A phenylalanine on a loop, next to a valine and just beyond a pair of aspartates, is the landmark of this site on a putative bacterial pre-16S rRNA nuclease. The site continues across neighboring strands and onto helices rich in arginine and alanine.

The target sequence is: MRVLGIDYGSERIGLAVSDPDGVFALPAGHLERTHRAADLTALRDWASGREIERIVIGLPLHMDGRPGREAEAVLSFAEELRALTSLPIDTVDERWTSQQAERDLRTVQPKRSRKRARSAKGQLDAAAATLILRTWLERRNS

The starting design, a minibinder of 67 residues, is: SLKEDFERFAEDFMDFGHFLYKQGLLDKKDVKKLQALFDKMFILYMDLVDRLEEEEEGEDDEDEENQ

Co-folded model of the target and the binder:
């Protein structure tokens, strides 16, 4: 099952993709957000071009498990994406995933310099999407 | 561009690893090893992107001493 993992950010959408059997999950870049209709169309086209069969999106819950504005924005976007693509969409609780991302894909933060490479921020979003997707795949396979 | 080239590399890497897995030449343990190797390449790629942006922006010298 070829699965698309999504990290839905305020400025960028991080992407990760699996192989058809769901044994690999690798970063697949990012999209710059523009506006809702264009963002949805870009994701639909990306998914269609790669024969995606399921989408998994990170859900940024508060530590007490309640959705805030960010989580509500994610759920709203996911519903429109489901309607546009007709693909099943699952969510992954992100409360613990960010600590895992720092350990597994991002080695360390850069030096304390104030550099924030714009391309590197997109790659961090792709790394987050990869961990979201791997978390989902591991739970499914366990 | 560098971004597009790396994304194409990642897709090719995955497709090749998956092909070997489907042929029975790799087991799931081998797949995990390949994924770990790719992760190291991705980390180096992110570091490269950081360094290129730092050079273009004239990043301040925070010193190699961590301050």
């Amino acid at each position: 099952m070829r699965v698309l993992g999504i990290d839905y950010g305020s400025e960028r959408i991080g992407l990760a993709v699996s192989d058809p059997d769901g044994v690999f999950a690798l970063p697949a870049g990012h999209l710059e957000r523009t506006h809702r209709a264009a963002d949805l169309t870009a994701l639909r086209d990306w998914a269609s071009g790669r024969e995606i069969e399921r989408i998994v999106i990170g859900l940024p819950l508060h530590m007490d498990g309640r959705p805030g504005r960010e989580a509500e924005a994610v759920l709203s976007f996911a519903e429109e994406l489901r309607a546009l693509t007709s693909l099943p969409i699952d969510t992954v609780d992100e409360r613990w995933t960010s600590q895992q991302a720092e350990r597994d894909l991002r080695t360390v933060q850069p030096k304390r310099s104030r550099k924030r490479a714009r391309s590197a921020k997109g790659q961090l979003d792709a790394a987050a999407a990869t961990l979201i997707l791997r978390t989902w795949l591991e739970r499914r396979n366990s | 561009s560098l971004k597009e080239d790396f994304e194409r590399f990642a897709e090719d890497f995955m497709d090749f690893g998956h092909f070997l897995y489907k042929q029975g030449l790799l087991d799931k343990k081998d797949v995990k090893k390949l994924q770990a190797l790719f992760d190291k390449m991705f980390i180096l790629y992110m570091d490269l992107v950081d360094r290129l942006e730092e050079e273009e922006e004239g990043e301040d010298d925070e010193d190699e001493e961590n301050q």

The binder's first helix lies along the target's Val17 to His30. Its second runs from the landmark, Phe24, past the target's Arg134 and Gln123 toward Ala117. Each candidate makes mutations in the incumbent, the best binder so far, and is compared with it. All structures and effects on binding are predictions, not measurements, and may be mistaken.

The first candidate changes lysine 3 to glutamate and glutamine 35 to leucine, and it scores above the starting design. Gln35 hydrogen-bonds to the backbone of the target's Ala25 and rests against Arg134; leucine trades these contacts for nonpolar packing on Phe24. Glu3 only grazes the target's His30, on which the lysine leaned, while the binder's Glu53 gains a hydrogen bond to the target's Ser119. The credit cannot be divided, and both mutations pass into the new incumbent.

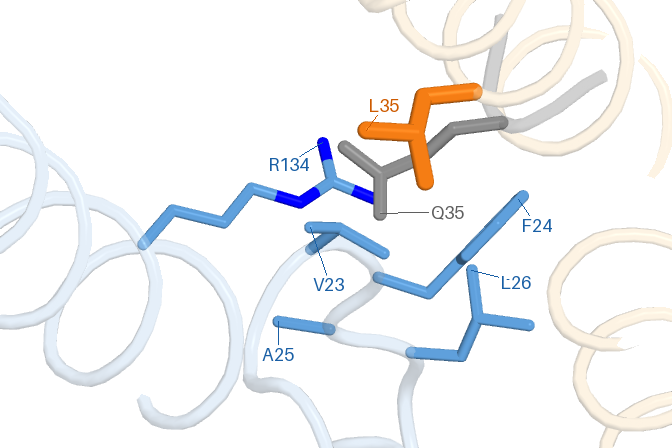
Glutamine 35 to leucine near the target's Phe24, Ala25 and Arg134, with the old side chain gray, the new one orange and target residues blue. In every panel, a dashed line is a polar contact in that particular model; the text follows the consensus of the predictions, so the two can differ.

Glutamate 7 to leucine with methionine 14 to proline scores far below the incumbent. Glu7 normally lies on the target's Ala28 and Gly29, and Met14 spreads across Val17, Ser18, Asp19, Phe24 and Leu26, but this candidate has no reliable placement. Proline is the likelier cause, since it lacks methionine's reach and interrupts a helix's hydrogen bonding.

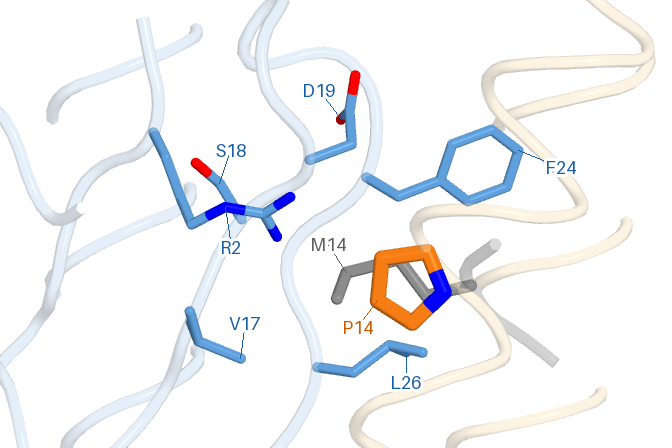
Methionine 14 to proline, with the target's Val17, Phe24 and Leu26.

Changing aspartate 50 to glutamate and arginine 51 to alanine leaves the score about level. The longer acid exchanges packing on the target's Ser113 and Ala120 for a salt bridge to Arg116, and alanine gives up a marginal touch on Arg112. An exposed ion pair competes with water, which may explain the lack of gain. Neither mutation is kept.

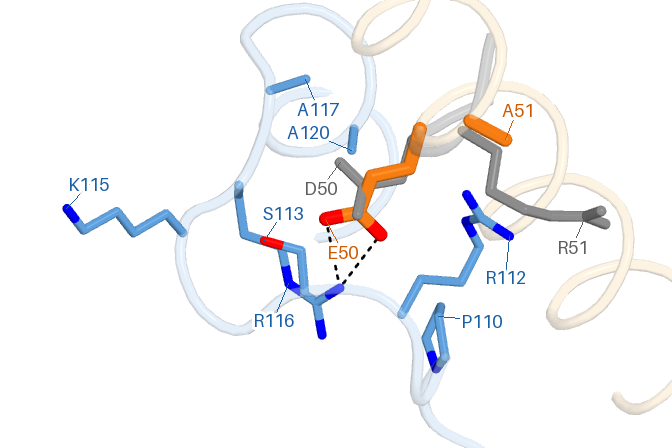
Aspartate 50 to glutamate and arginine 51 to alanine, near the target's Arg112, Ser113 and Arg116.

The calculation strongly disfavors glycine 17 to aspartate with lysine 28 to isoleucine. Position 28 makes no lasting contact in either form, whereas the binder's Asp17 presses on the target's Phe24, which glycine hardly reaches. A carboxylate crowded against that ring may pay a price for shedding water.

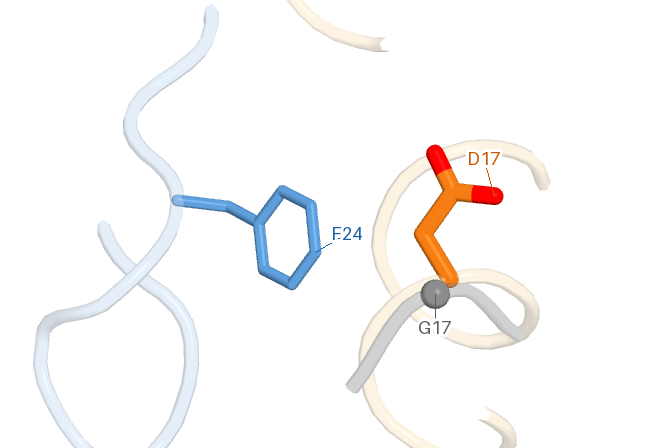
Glycine 17 to aspartate, beside the target's Phe24.

Glutamate 7 to aspartate, lysine 22 to arginine and glutamate 53 to aspartate together score about the same as the incumbent. Asp7 draws back from the target's Ala28 and Gly29, and Arg22 loses lysine's salt bridge to Asp21. The binder's Asp53 still bonds to the backbone of the target's Ser119 but forfeits glutamate's other contacts. These peripheral interactions appear to have some slack.

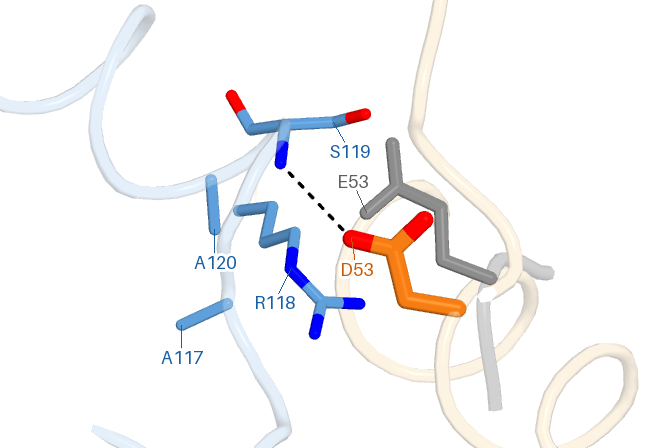
Glutamate 53 to aspartate, alongside the target's Ala117 to Ala120.

Methionine 14 to tyrosine, phenylalanine 42 to valine and aspartate 50 to tyrosine give a score far below the incumbent's. The model cannot settle on a complex. A rigid ring may not fit where methionine bends, and valine is probably too short to cover the target's Pro27, Gln123 and Ala127 as Phe42 does. Tyr50 adds further bulk, so the blame cannot be assigned.

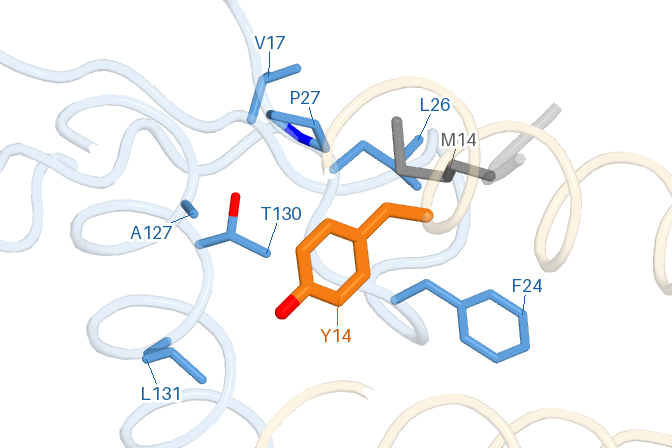
Methionine 14 to tyrosine, with the target's Val17, Phe24, Leu26 and Pro27.

The calculation is indifferent to valine 49 to serine with aspartate 50 to leucine. Serine replaces packing on the target's Ser119 with a hydrogen bond to Gln123, and leucine turns from Ser113 and Ala120 to Arg116. This stretch of the second helix seems to accept either polar or nonpolar side chains.

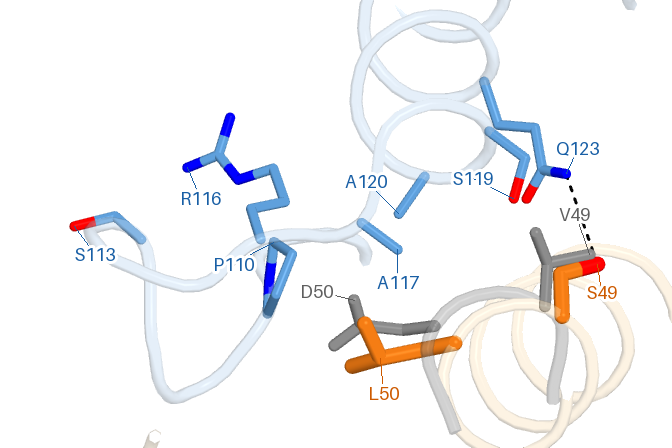
Valine 49 to serine and aspartate 50 to leucine, near the target's Arg116, Ser119 and Gln123.

A candidate combining glutamate 3 to phenylalanine, methionine 14 to valine and histidine 18 to lysine is heavily disfavored. No dependable binding mode emerges. The binder's His18 ordinarily hydrogen-bonds to the target's Asp19 and Asp21 while lying against Pro20 and Phe24. Lysine offers a complementary charge but a different shape, and valine shortens the neighboring side chain, so the fit to this loop may suffer twice.

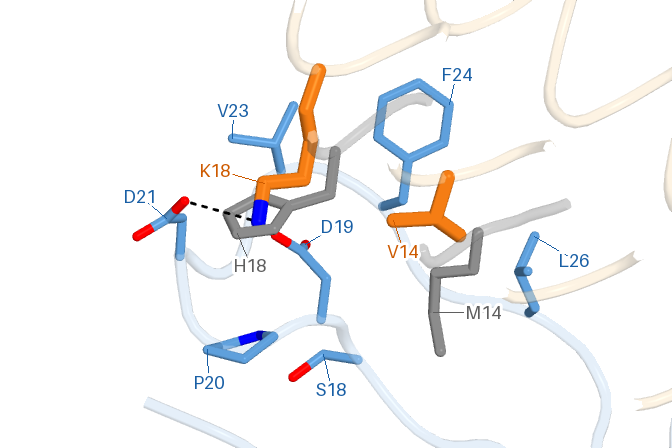
Histidine 18 to lysine and methionine 14 to valine, with the target's Asp19, Asp21, Phe24 and Leu26.

Alanine 10 to lysine with phenylalanine 13 to glutamine also scores far below the incumbent. Both original residues merely brush the target's Leu26, and Ala10 also Pro27, so lost contacts hardly explain why the candidate finds no secure position. Lysine may lack room, or Phe13 may help hold the binder's helices together.

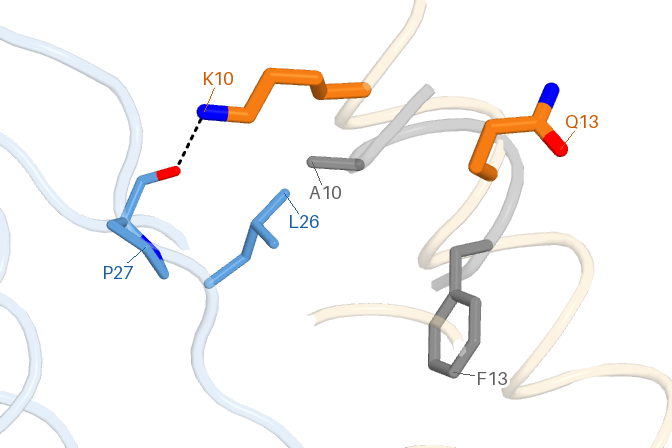
Alanine 10 to lysine and phenylalanine 13 to glutamine, by the target's Leu26 and Pro27.

With histidine 18 to arginine and phenylalanine 42 to valine, the score drops steeply. The predicted arrangement is too uncertain to yield contacts. Each mutation echoes an earlier setback, a long cation facing the target's aspartates or a small residue over its Pro27, but neither is tested alone.

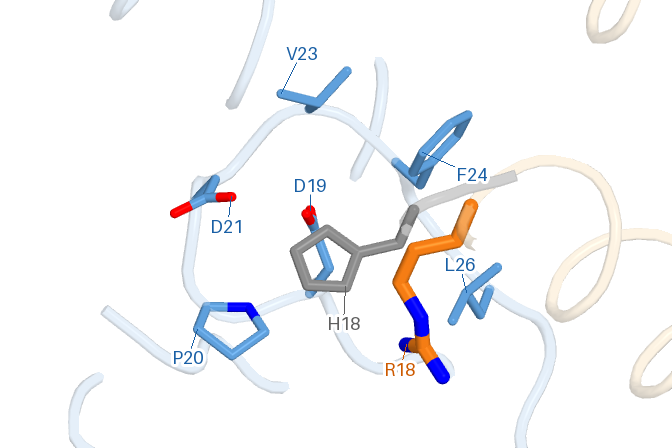
Histidine 18 to arginine, facing the target's Asp19, Pro20 and Asp21.

Methionine 14 to leucine, glycine 17 to serine and histidine 18 to asparagine score roughly level with the incumbent. Leucine touches the same target residues as methionine, the small, neutral serine rests on Phe24, and asparagine preserves the hydrogen bonds to Asp19 and Asp21. These positions can evidently change when the replacements do similar work. With no gain, the incumbent stays.

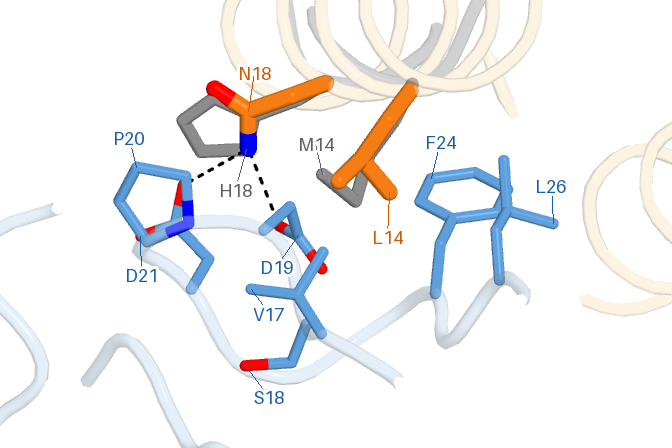
Methionine 14 to leucine and histidine 18 to asparagine, along the target's Val17 to Leu26.

The calculation disfavors glutamate 7 to aspartate, histidine 18 to phenylalanine and arginine 51 to leucine. Phe18 retains histidine's packing on the target's loop but cannot hydrogen-bond to Asp19 or Asp21. That is the probable cost, because the binder's Asp7 and the loss of its Arg51 have each been tolerated in other company.

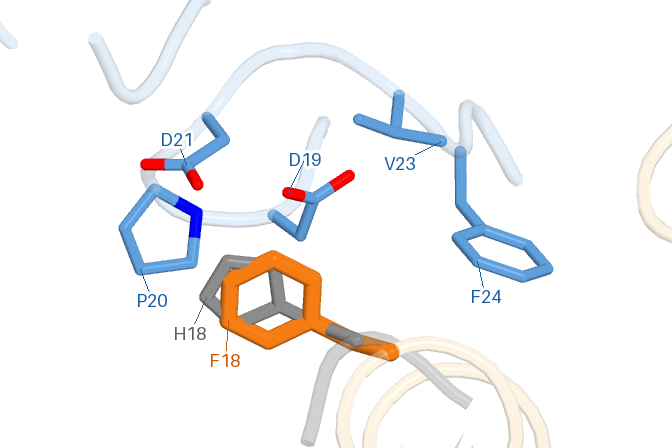
Histidine 18 to phenylalanine, against the target's Asp19, Asp21 and Phe24.

Phenylalanine 42 to lysine with glutamate 53 to valine scores below the incumbent. Lysine only skims the target's Pro27, Gln123 and Ala127, and the binder's Tyr45 loses its contact with Gln123. Valine also surrenders Glu53's hydrogen bonds to the target's Arg118 and Ser119. Both weaker packing and lost polar contacts could contribute.

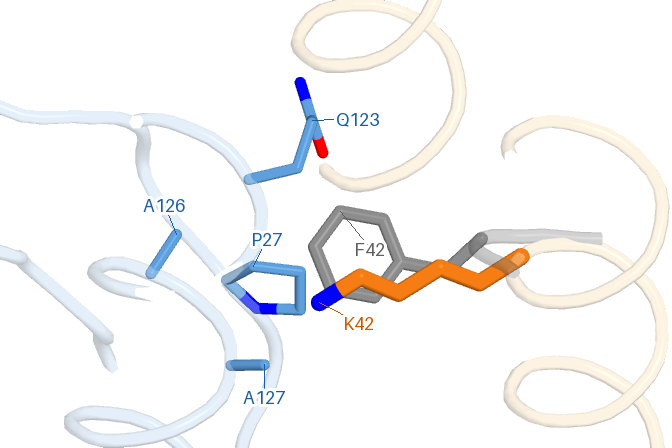
Phenylalanine 42 to lysine, over the target's Pro27, Gln123 and Ala127.

Alanine 10 to methionine with aspartate 39 to tyrosine falls far below the incumbent. The calculation gives no trustworthy docking. Tyrosine cannot reproduce Asp39's salt bridge to the target's Arg134, and methionine, like lysine before it, may be too long for the space beside Leu26 and Pro27.

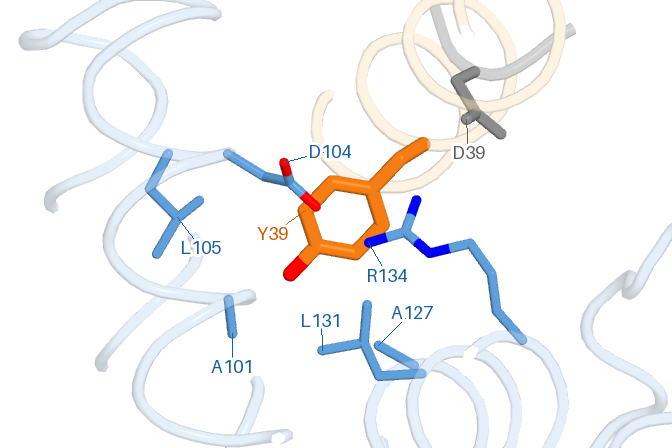
Aspartate 39 to tyrosine, near the target's Leu105 and Arg134.

Glutamate 3 to aspartate with valine 31 to methionine is strongly disfavored. Yet Asp3 gains a hydrogen bond to the target's Ser119, and Met31 reaches Val23 as well as Phe24. The contacts do not account for the drop, and they show that a design can touch more of its target without scoring better.

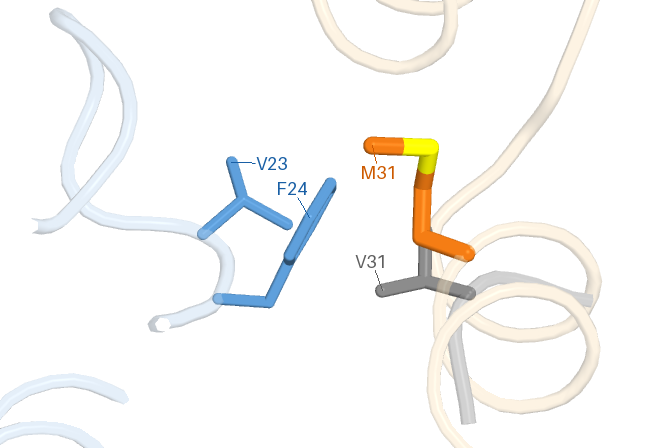
Valine 31 to methionine, next to the target's Val23 and Phe24.

Glutamate 3 to proline, methionine 14 to phenylalanine and glutamate 53 to aspartate together score far below the incumbent. The binder shifts on the target. Phe14 keeps the target's Phe24 and Leu26 but misses Val17, Ser18 and Asp19, and the binder's Phe38 comes away from Leu26. Pro3 lies against the target's Ser119, while Asp53 moves to Arg114. As with tyrosine, a ring at position 14 may be unable to seat itself, although the proline could contribute.

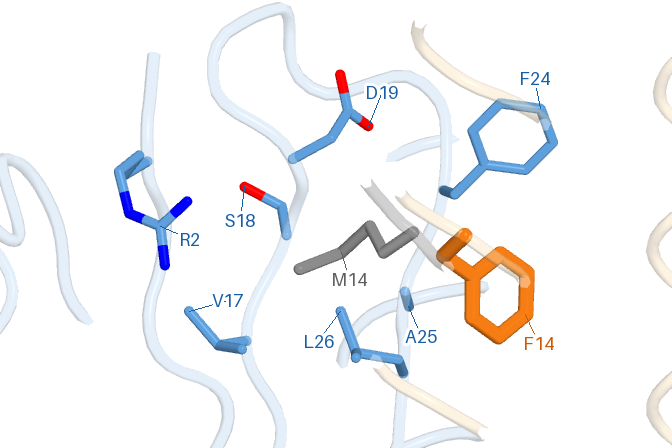
Methionine 14 to phenylalanine, among the target's Val17, Asp19, Phe24 and Leu26.

The calculation favors tyrosine 21 to tryptophan, methionine 46 to isoleucine and aspartate 50 to alanine. The broader ring adds the target's Asp21 to tyrosine's contact with Val23, and isoleucine adds Val108 to methionine's contacts with Gln123 and Leu124. Alanine scarcely meets the target's Ala120, which the binder's Val49 now covers. Wider packing plausibly outweighs the loss of Lys22's salt bridge to the target's Asp21, though no single mutation can claim the gain. All three enter the new incumbent.

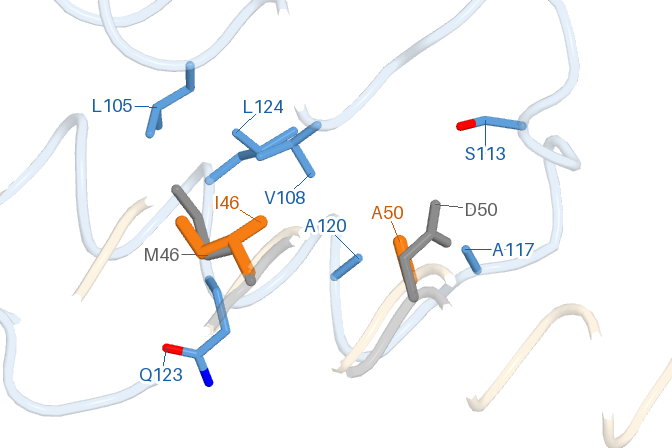
Methionine 46 to isoleucine and aspartate 50 to alanine, near the target's Val108, Ala120 and Leu124.

Aspartate 47 to alanine with valine 49 to isoleucine makes no appreciable difference to the score. Alanine drops a faint contact with the target's Val108, and isoleucine extends valine's packing on Ser119 and Ala120 to Gln123. Position 49 again looks permissive, and neither mutation is retained.

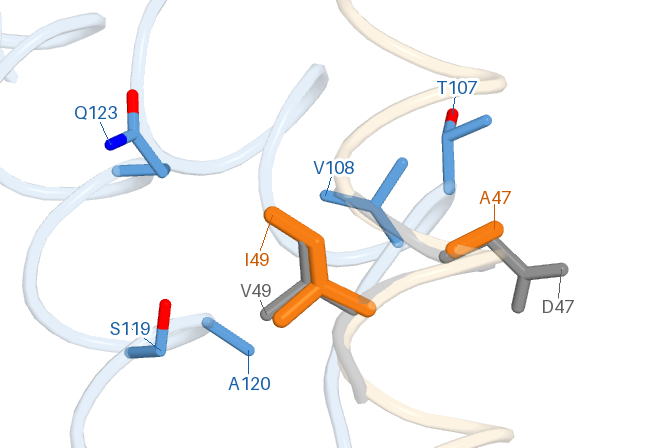
Aspartate 47 to alanine and valine 49 to isoleucine, with the target's Val108, Ser119 and Gln123.

Aspartate 39 to asparagine with phenylalanine 42 to tyrosine scores far below the incumbent. Asparagine reduces the salt bridge with the target's Arg134 to a neutral hydrogen bond. Tyrosine keeps the ring's packing and adds hydrogen bonds to Gln123 and the backbone of Ala127. The missing charge may be costly, or the hydroxyl may strain a close fit; the pair cannot distinguish these explanations.

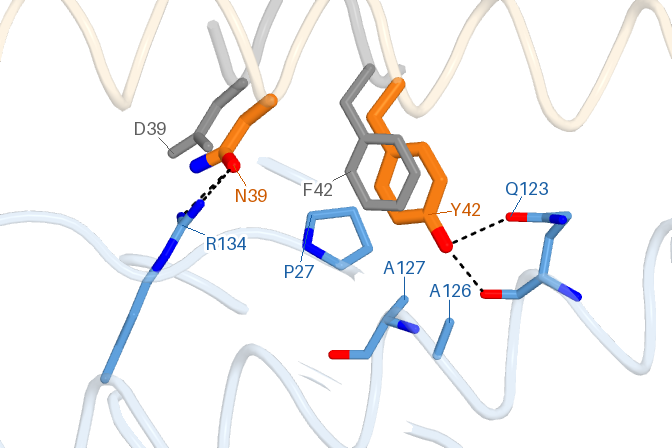
Aspartate 39 to asparagine and phenylalanine 42 to tyrosine, with the target's Gln123, Ala127 and Arg134.

The best design overall therefore carries Glu3, Trp21, Leu35, Ile46 and Ala50. It scores far above the start and has a confidently predicted interface, in which Glu3 hydrogen-bonds to the target's His30 and Gln123.

Its sequence is: SLEEDFERFAEDFMDFGHFLWKQGLLDKKDVKKLLALFDKMFILYIDLVARLEEEEEGEDDEDEENQ

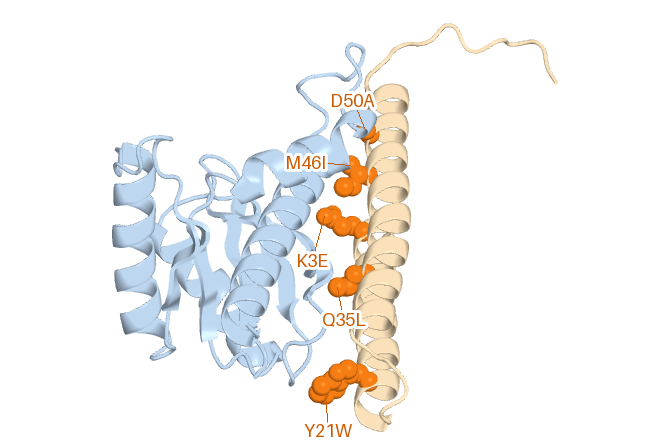
The final complex, with the target pale blue, the binder pale orange and side chains that differ from the start as orange spheres.

The predictions favor a binder that covers this target's nonpolar patches closely and meets its charges at particular points. On the first helix, position 14 suits methionine or leucine against the target's Val17 and Leu26, and position 18 suits a compact hydrogen-bond donor, histidine or asparagine, for Asp19 and Asp21. The binder's Trp21, Val31, Leu34 and Leu35 enclose the target's Val23 and Phe24. Along the second helix, the favored arrangement puts phenylalanines 38 and 42 over the target's Pro27, an acid at 39 opposite Arg134, and isoleucine at 46 against Val108 and Leu124. Positions 47 and 49 to 51 allow more freedom.

Because the mutations come in groups, the cautions are inferences. The calculations argue against proline, valine or a ring at binder position 14, long side chains at 10, an acid at 17, and long cations or a nonpolar ring at 18. They also argue against removing the charge at 39 or replacing Phe42, even when the replacement offers new hydrogen bonds.